# Fitting a nanobody to a charged face of RidA

The site on the bacterial enamine deaminase RidA poses a problem of mixed charge. Arginines and glutamates lie close together on its helices and loops, so a binder must pair with both while making up for the water it displaces.

Target sequence: MGKKTLNPEGMPIPRGSYCQVAIAKPGRMVFIAGNTASDPEGNVVGVGDIRAQTRYTLEKLKRGVEAAGGTVQDIVSMTVFTTDARYHPAVNEVRREFLGSDFPTSTMVQIVALARPELLVEINAIAVVPESAVKDD

Starting nanobody: EVQLLESGGGLVQPGGSLRLSCAASGRISDLSALAWFRQAPGKERELVSEISKLGNTRYADSVKGRFTISRDNSKNTLYLQMNSLKPEDTAVYYCNALRELEYETVEYWGQGTLVTVSS

Computed backbone of the complex, before any changes:
């Protein structure tokens, strides 16, 4: 595992699926673009369904980190954009189950709109993949 | 409106074991997460362990390998098996439940049960 998470003294214990601080050991930094619930044909998966869209989006981030030789546990930071702040609990629940443990840092905010009206969530990520796992030699 | 009641606390020698239980007044199968927190005298409350709806678990570093969280949805009960207890584990232990709905987060707390590990 290329990261260590901690909760500094005096900071609230997170109940969402994130940590207060993530410290990465040296490794390859992997920047994963913002992803949404758009499939390769441009269709929106899970229209009207924040949980389905979140899961699909996280699967795409997983593919991104795996392409760099890592796992979702190597993701150190996420930024989450939703079209409605009331979705944030549902996003947290799906992400908790998807990641399991060792959660990344997180910013989660409501924005006015995503690229299409059917899109409810967009997530980008930064990972640090351990040198022993790097596959592009 | 989920009520939580802890039991199983008590006095134990260092190296000993205890099993805590938390009985819920409602269905726990729908809750997003269940957790144990603890608070030692003069200290901030800290997360000990959490178990998600689908069974994913996480632990504070100080208890990893010694404590095991589990749940029985049919009995609406959360458990904490505490092994290899140390004086540092002395605290009031609280049961906690979290419901993450699409539009709100609801949190429930028990009253706590005291665990004392004598040195």
């Amino acid at each position: 595992m290329g990261k260590k998470t901690l909760n500094p003294e005096g900071m609230p214990i997170p109940r969402g699926s994130y940590c207060q601080v993530a410290i990465a050991k040296p490794g390859r930094m992997v920047f994963i673009a913002g992803n949404t619930a758009s499939d390769p044909e441009g269709n929106v998966v899970g229209v009207g369904d924040i949980r389905a869209q979140t899961r699909y989006t996280l699967e795409k981030l997983k593919r991104g980190v795996e392409a760099a030789g890592g796992t979702v546990q190597d993701i150190v930071s996420m930024t989450v954009f939703t079209t409605d702040a009331r979705y944030h609990p549902a996003v947290n629940e799906v992400r908790r189950e998807f990641l399991g443990s060792d959660f990344p840092t997180s910013t989660m905010v409501q924005i006015v709109a995503l690229a299409r009206p059917e899109l409810l969530v967009e997530i980008n990520a930064i990972a640090v993949v351990p040198e022993s796992a790097v596959k592009d030699d | 409106e989920v009520q939580l009641l802890e039991s199983g606390g008590g006095l134990v020698q260092p190296g000993g074991s205890l099993r805590l239980s938390c009985a819920a007044s409602g269905r726990i199968s729908d809750l997003s997460a269940l957790a144990w927190f603890r608070q030692a005298p003069g200290k901030e409350r800290e997360l000990v362990s959490e178990i998600s709806k689908l069974g994913n678990t996480r632990y504070a570093d100080s208890v990893k390998g010694r404590f095991t969280i589990s749940r029985d949805n049919s009995k609406n009960t959360l458990y904490l098996q505490m092994n290899s207890l140390k004086p540092e584990d002395t605290a009031v232990y609280y049961c906690n439940a979290l419901r993450e709905l699409e539009y709100e987060t609801v949190e429930y707390w028990g009253q706590g049960t005291l665990v004392t590990v004598s040195s």

All structures and binding outcomes here are predictions from a modelled interface, not measurements. Numbering is sequential along each chain and follows no antibody scheme. Each candidate is made from, and compared with, the best design so far, called the template.

## CDR2 and the target's acidic helix

Candidate 1, S52->Y, is predicted to render the binder less potent than the template. In CDR2, S52 rests against target R96 and hydrogen-bonds to target E97. With tyrosine no reliable pose emerges, perhaps because the ring is too large for this spot.

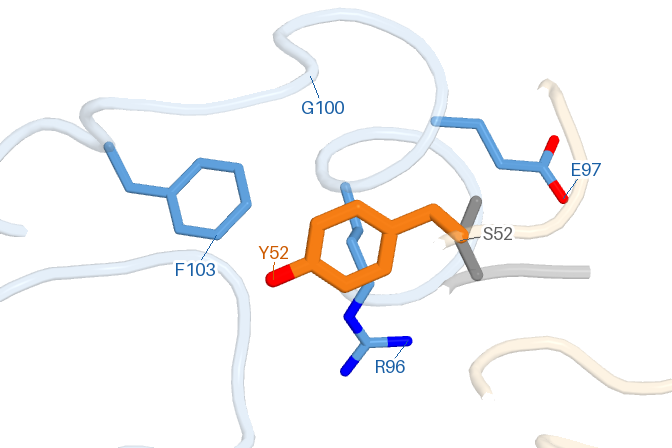
Binder S52->Y, with the old side chain gray, the new one orange, and target R96, E97, G100 and F103 blue. Each close-up shows one of several predicted models, with close polar atoms joined by dashes; the text follows the consensus of the predictions, so the two can differ.

Candidate 2 modifies the binder through L54->Y, and its predicted affinity holds steady. L54 lies against target E97 and bonds to it through the backbone. Tyrosine touches target R96 and E97 and hydrogen-bonds to the latter, but binder S52 and K53 lose their bonds to E97, and binder S32 its packing against target E93. The changes seem to cancel, and L54 stays.

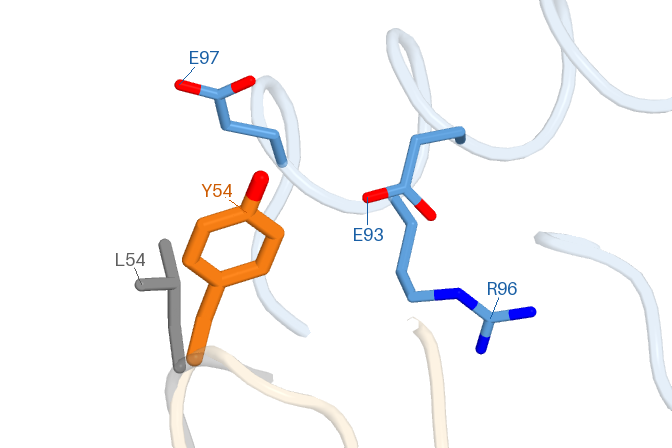
L54->Y near target E93, R96 and E97, with the old binder laid onto the new pose.

In candidate 3, K53->R appears detrimental to modelled binding. Binder K53 makes a salt bridge with target E93 and a backbone hydrogen bond to target E97. Arginine keeps the charge, yet the complex is too uncertain to show why it fares worse.

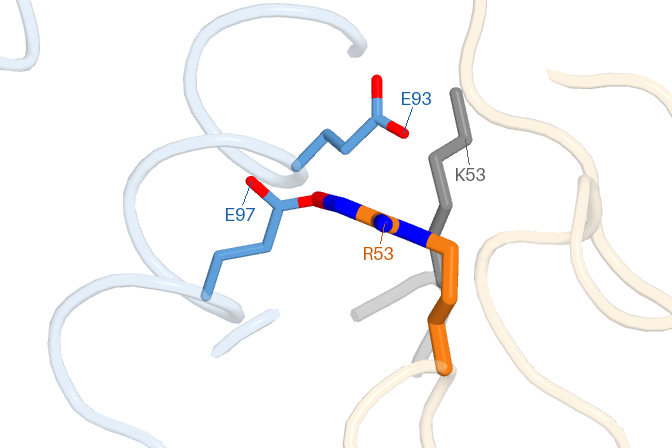
K53->R beside target E93 and E97.

## CDR2 and the CDR3 rim

Candidate 4, N56->D with Y103->W: a predicted regression from the template. Binder N56 hydrogen-bonds to target E97 and touches target G100, while Y103 in CDR3 leans on target R86 and Y87. The variant has no dependable pose, and this pairing cannot separate the two edits' effects.

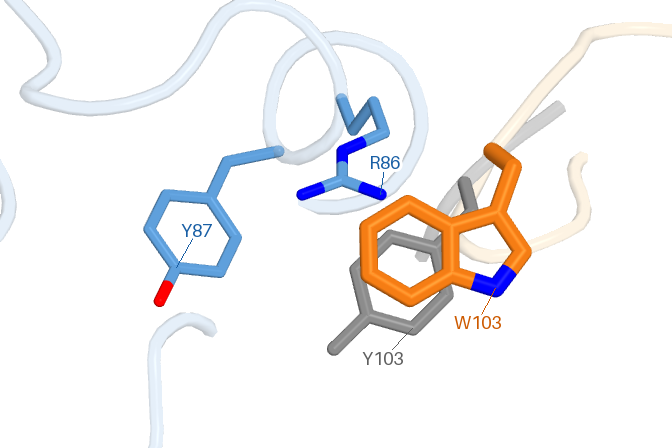
Y103->W beside target R86 and Y87.

It would seem that L54->T, candidate 5, leaves predicted affinity lower. Its placement is uncertain, but short, branched threonine may cover target E97 less well than either leucine or tyrosine.

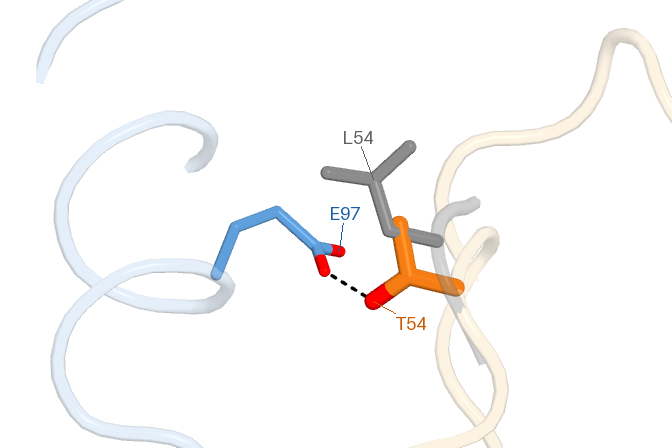
L54->T beside target E97.

All told, candidate 6, the E104->L variant, is expected to bind more weakly. E104 in CDR3 only grazes target P89, and the leucine variant cannot be placed reliably, so the contacts do not explain the loss. The starting design remains the template.

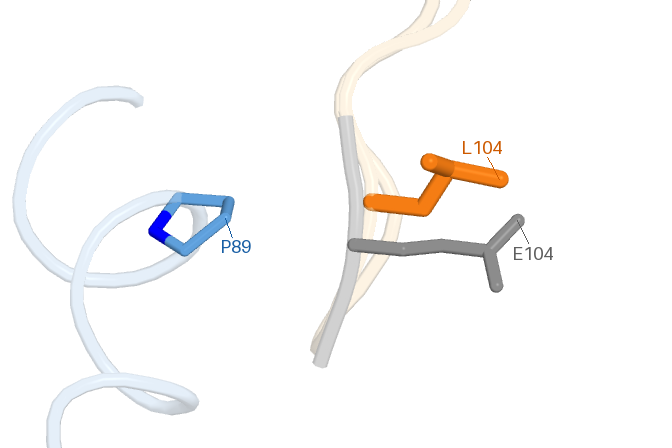
E104->L near target P89.

## CDR1, CDR2 and the target's arginines

Candidate 7, L31->M, may render the binder more potent than the template, by prediction. Neither side chain at this CDR1 position keeps steady contact with the target, so any benefit is presumably indirect, perhaps through loop shape. M31 is carried forward.

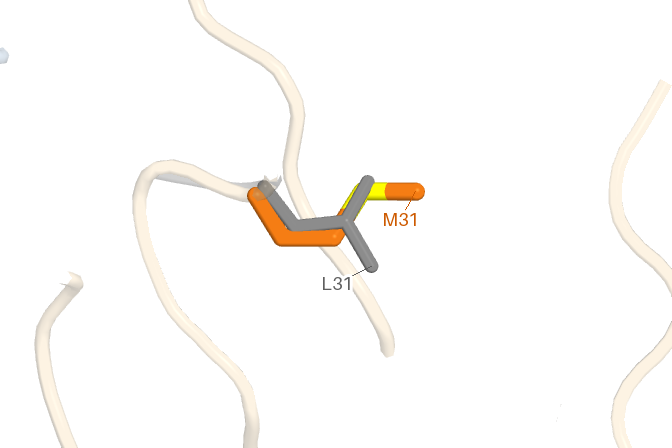
L31->M, with no target residue close enough to be drawn.

Candidate 8 applies S52->Y to the new template, and computed affinity falls sharply. Serine's contacts with target R96 and E97 again give way to an unresolved complex, consistent with too little room for a ring.

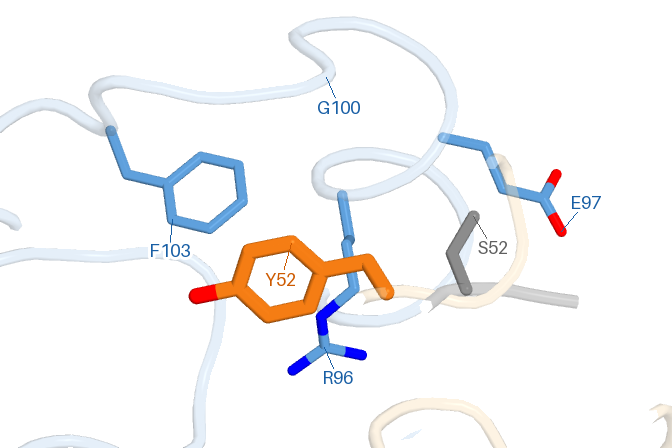
S52->Y among target R96, E97, G100 and F103.

In candidate 9, N96->W appears beneficial to predicted binding. Binder N96, in CDR3, hydrogen-bonds to target R15, which tryptophan merely brushes. That arginine also loses its packing with binder F37 and its salt bridge with binder E50. Meanwhile, binder E44 gains contact with target E9, binder N56 bonds to the backbone of target E97, and binder R58 trades one like-charged target neighbour, R15, for another, R96. The gain may come from this wider resettling, and W96 enters the template.

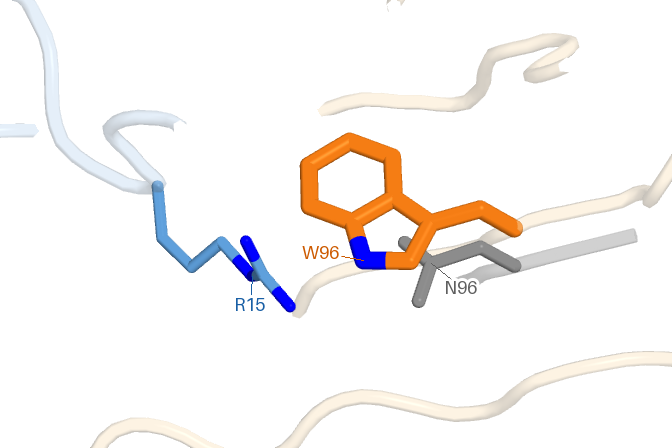
N96->W beside target R15.

Candidate 10, S52->D: a large predicted regression from the template. No trustworthy pose emerges, but aspartate would put a negative charge where serine hydrogen-bonds to acidic target E97. Together with the tyrosine results, this suggests a need for a small, neutral side chain.

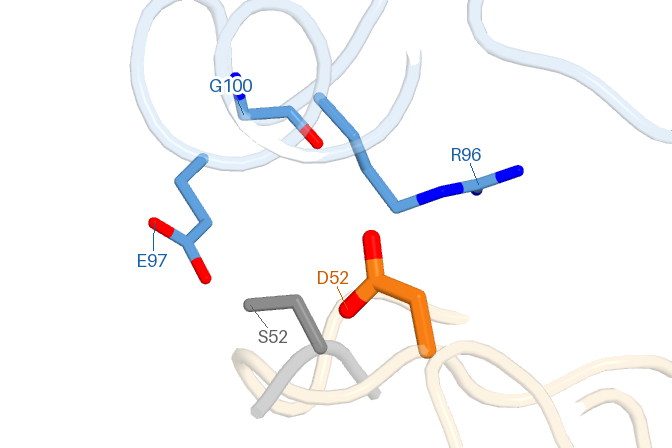
S52->D among target R96, E97 and G100.

It would seem that A35->T with L101->A, candidate 11, leaves predicted affinity higher. Position 35 in CDR1 has no lasting target contact before or after. In CDR3, L101 skims target R51, P89 and A90, and alanine still skims R51 and P89. These contacts do not explain the gain, and neither edit can be credited alone. Both are carried forward.

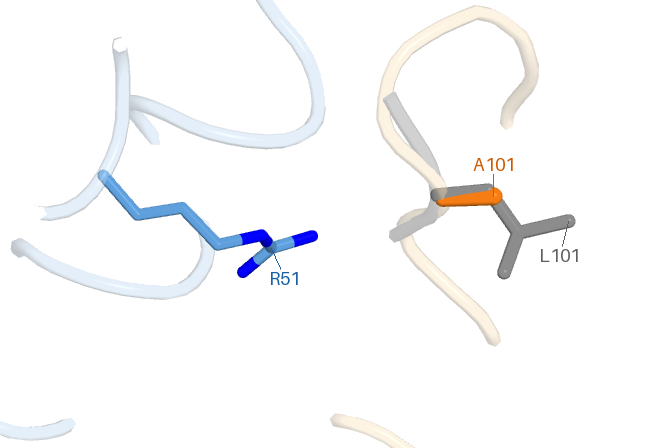
L101->A near target R51.

All told, candidate 12, combining R58->V and A101->F, is expected to bind far more weakly. R58 in CDR2 lies against target S101 and F103, despite the like charge of target R96 nearby. Valine may forfeit that packing, or phenylalanine may crowd the CDR3 edge. With two edits and no credible pose, the cause stays open.

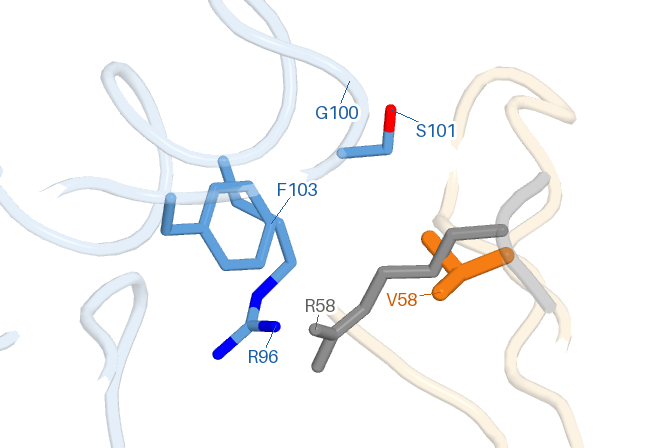
R58->V among target R96, G100, S101 and F103.

## Polar partners of target E93, R15 and E97

Candidate 13, K53->R, is predicted to leave the binder as potent as the template. Arginine preserves lysine's salt bridge with target E93 and its backbone bond to target E97. The edit is tolerated here, unlike in the starting design, but adds nothing, so K53 stays.

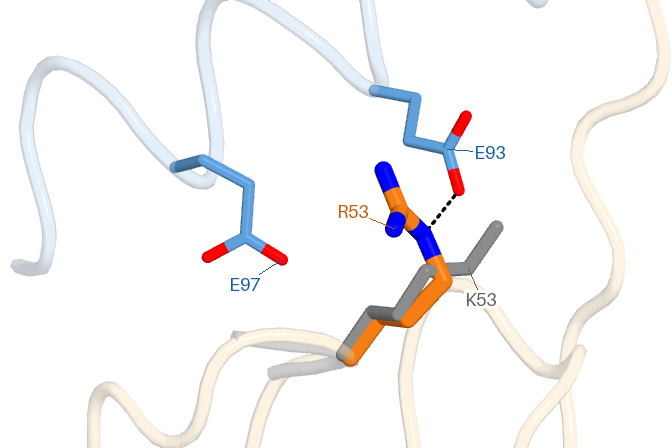
K53->R beside target E93 and E97.

Candidate 14 modifies the binder through W96->N, and its modelled affinity rises. Tryptophan's glancing contact with target R15 becomes a hydrogen bond again. Binder F37 and E50 recover their contacts with that arginine, and binder T35 now hydrogen-bonds to it too. The threonine is absent from candidate 9, which may explain why the preference reverses. N96 returns to the template.

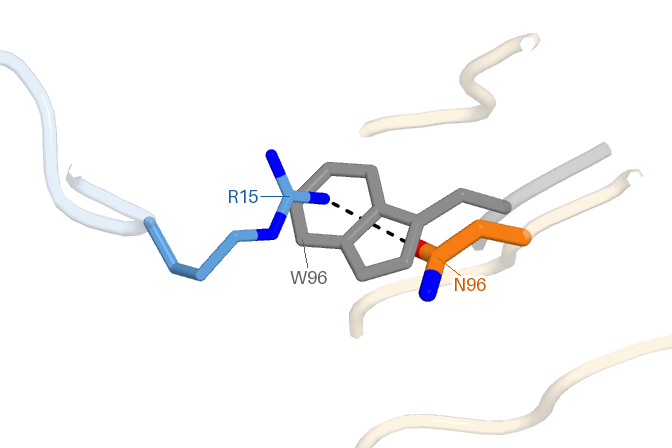
W96->N beside target R15.

In candidate 15, S32->R appears highly detrimental to predicted binding. S32 in CDR1 sits against target E93 and hydrogen-bonds to it. Arginine could in principle pair with that glutamate, but the variant finds no convincing pose, possibly because its long side chain cannot fit.

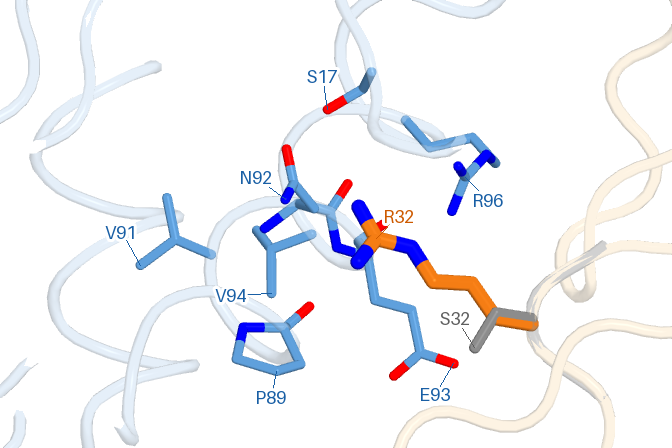
S32->R laid onto the earlier design's pose, among target S17, P89, V91, N92, E93, V94 and R96.

Candidate 16, N96->E: no predicted change from the template. Glutamate replaces the hydrogen bond to target R15 with a salt bridge, while binder E107 loses both its salt bridge and its packing there. One acid apparently substitutes for another, and N96 stays.

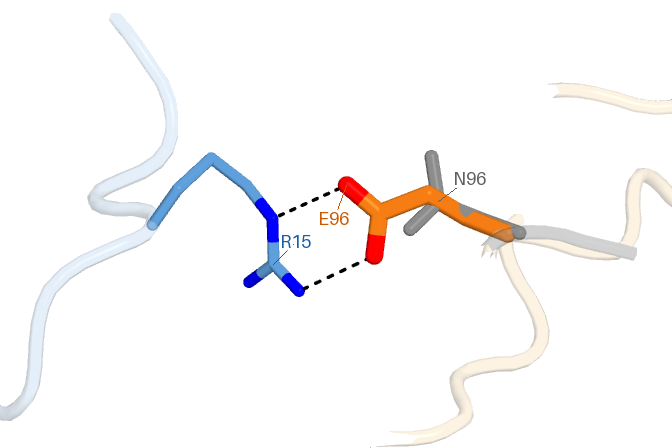
N96->E beside target R15.

It would seem that N56->D, candidate 17, leaves computed affinity far lower. Binder N56 touches target G100 and hydrogen-bonds to both the side chain and backbone of target E97. The variant's pose is unresolved, but aspartate lacks the amide's hydrogen-bond donor and would probably repel E97. The same chemistry may contribute to the loss in candidate 4.

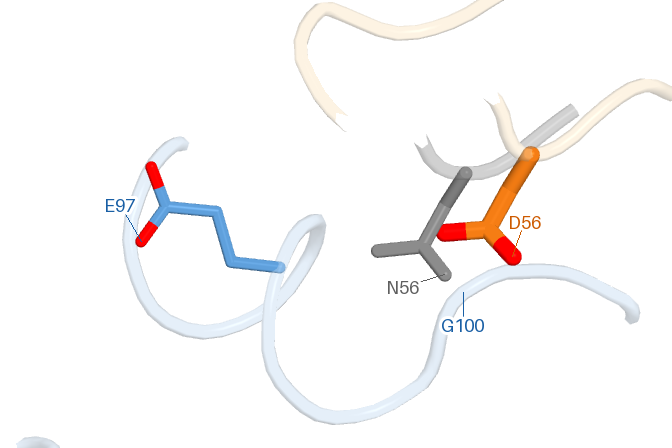
N56->D beside target E97 and G100.

## The whole interface

The best design is candidate 14, which differs from the start by L31->M, A35->T and L101->A. It is predicted to bind far better than the starting nanobody, and its interface is modelled with confidence.

Final sequence: EVQLLESGGGLVQPGGSLRLSCAASGRISDMSALTWFRQAPGKERELVSEISKLGNTRYADSVKGRFTISRDNSKNTLYLQMNSLKPEDTAVYYCNALREAEYETVEYWGQGTLVTVSS

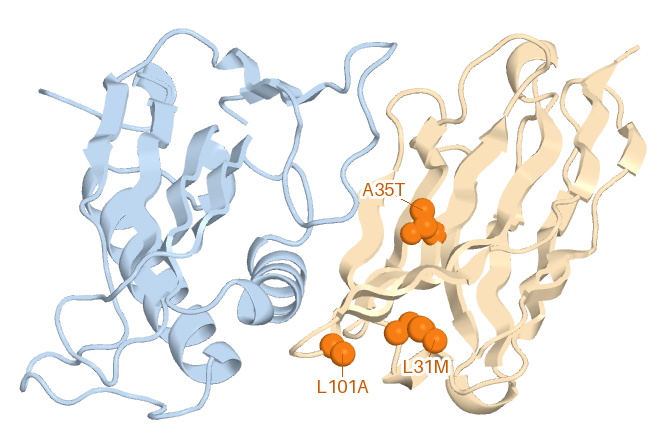
The final complex, with the target pale blue, the binder pale orange, and side chains that differ from the start as orange spheres.

Along the target helix bearing E93, R96 and E97, the predictions favor closely fitted polar partners: small serines at binder 32 and 52, a positive residue at 53 and a neutral amide at 56. Leucine or tyrosine serves at 54, and binder E50 and E100 supply acids for target R96.

Around target R15, they favor hydrogen bonds from binder T35 and N96, packing from F37 and L98, and salt bridges from E50 and E107. The best choice at binder 96 appears to depend on the surrounding sequence, and an extra acid there brings no predicted gain. Binder M31 is favored without steady target contact, as is A101 when introduced with T35.

The predictions argue against bulk at binder 32 or 52, acids at 52 or 56, threonine at 54, leucine at 104, and V58 combined with F101. They favor preserving the polar core while adjusting the residues around it.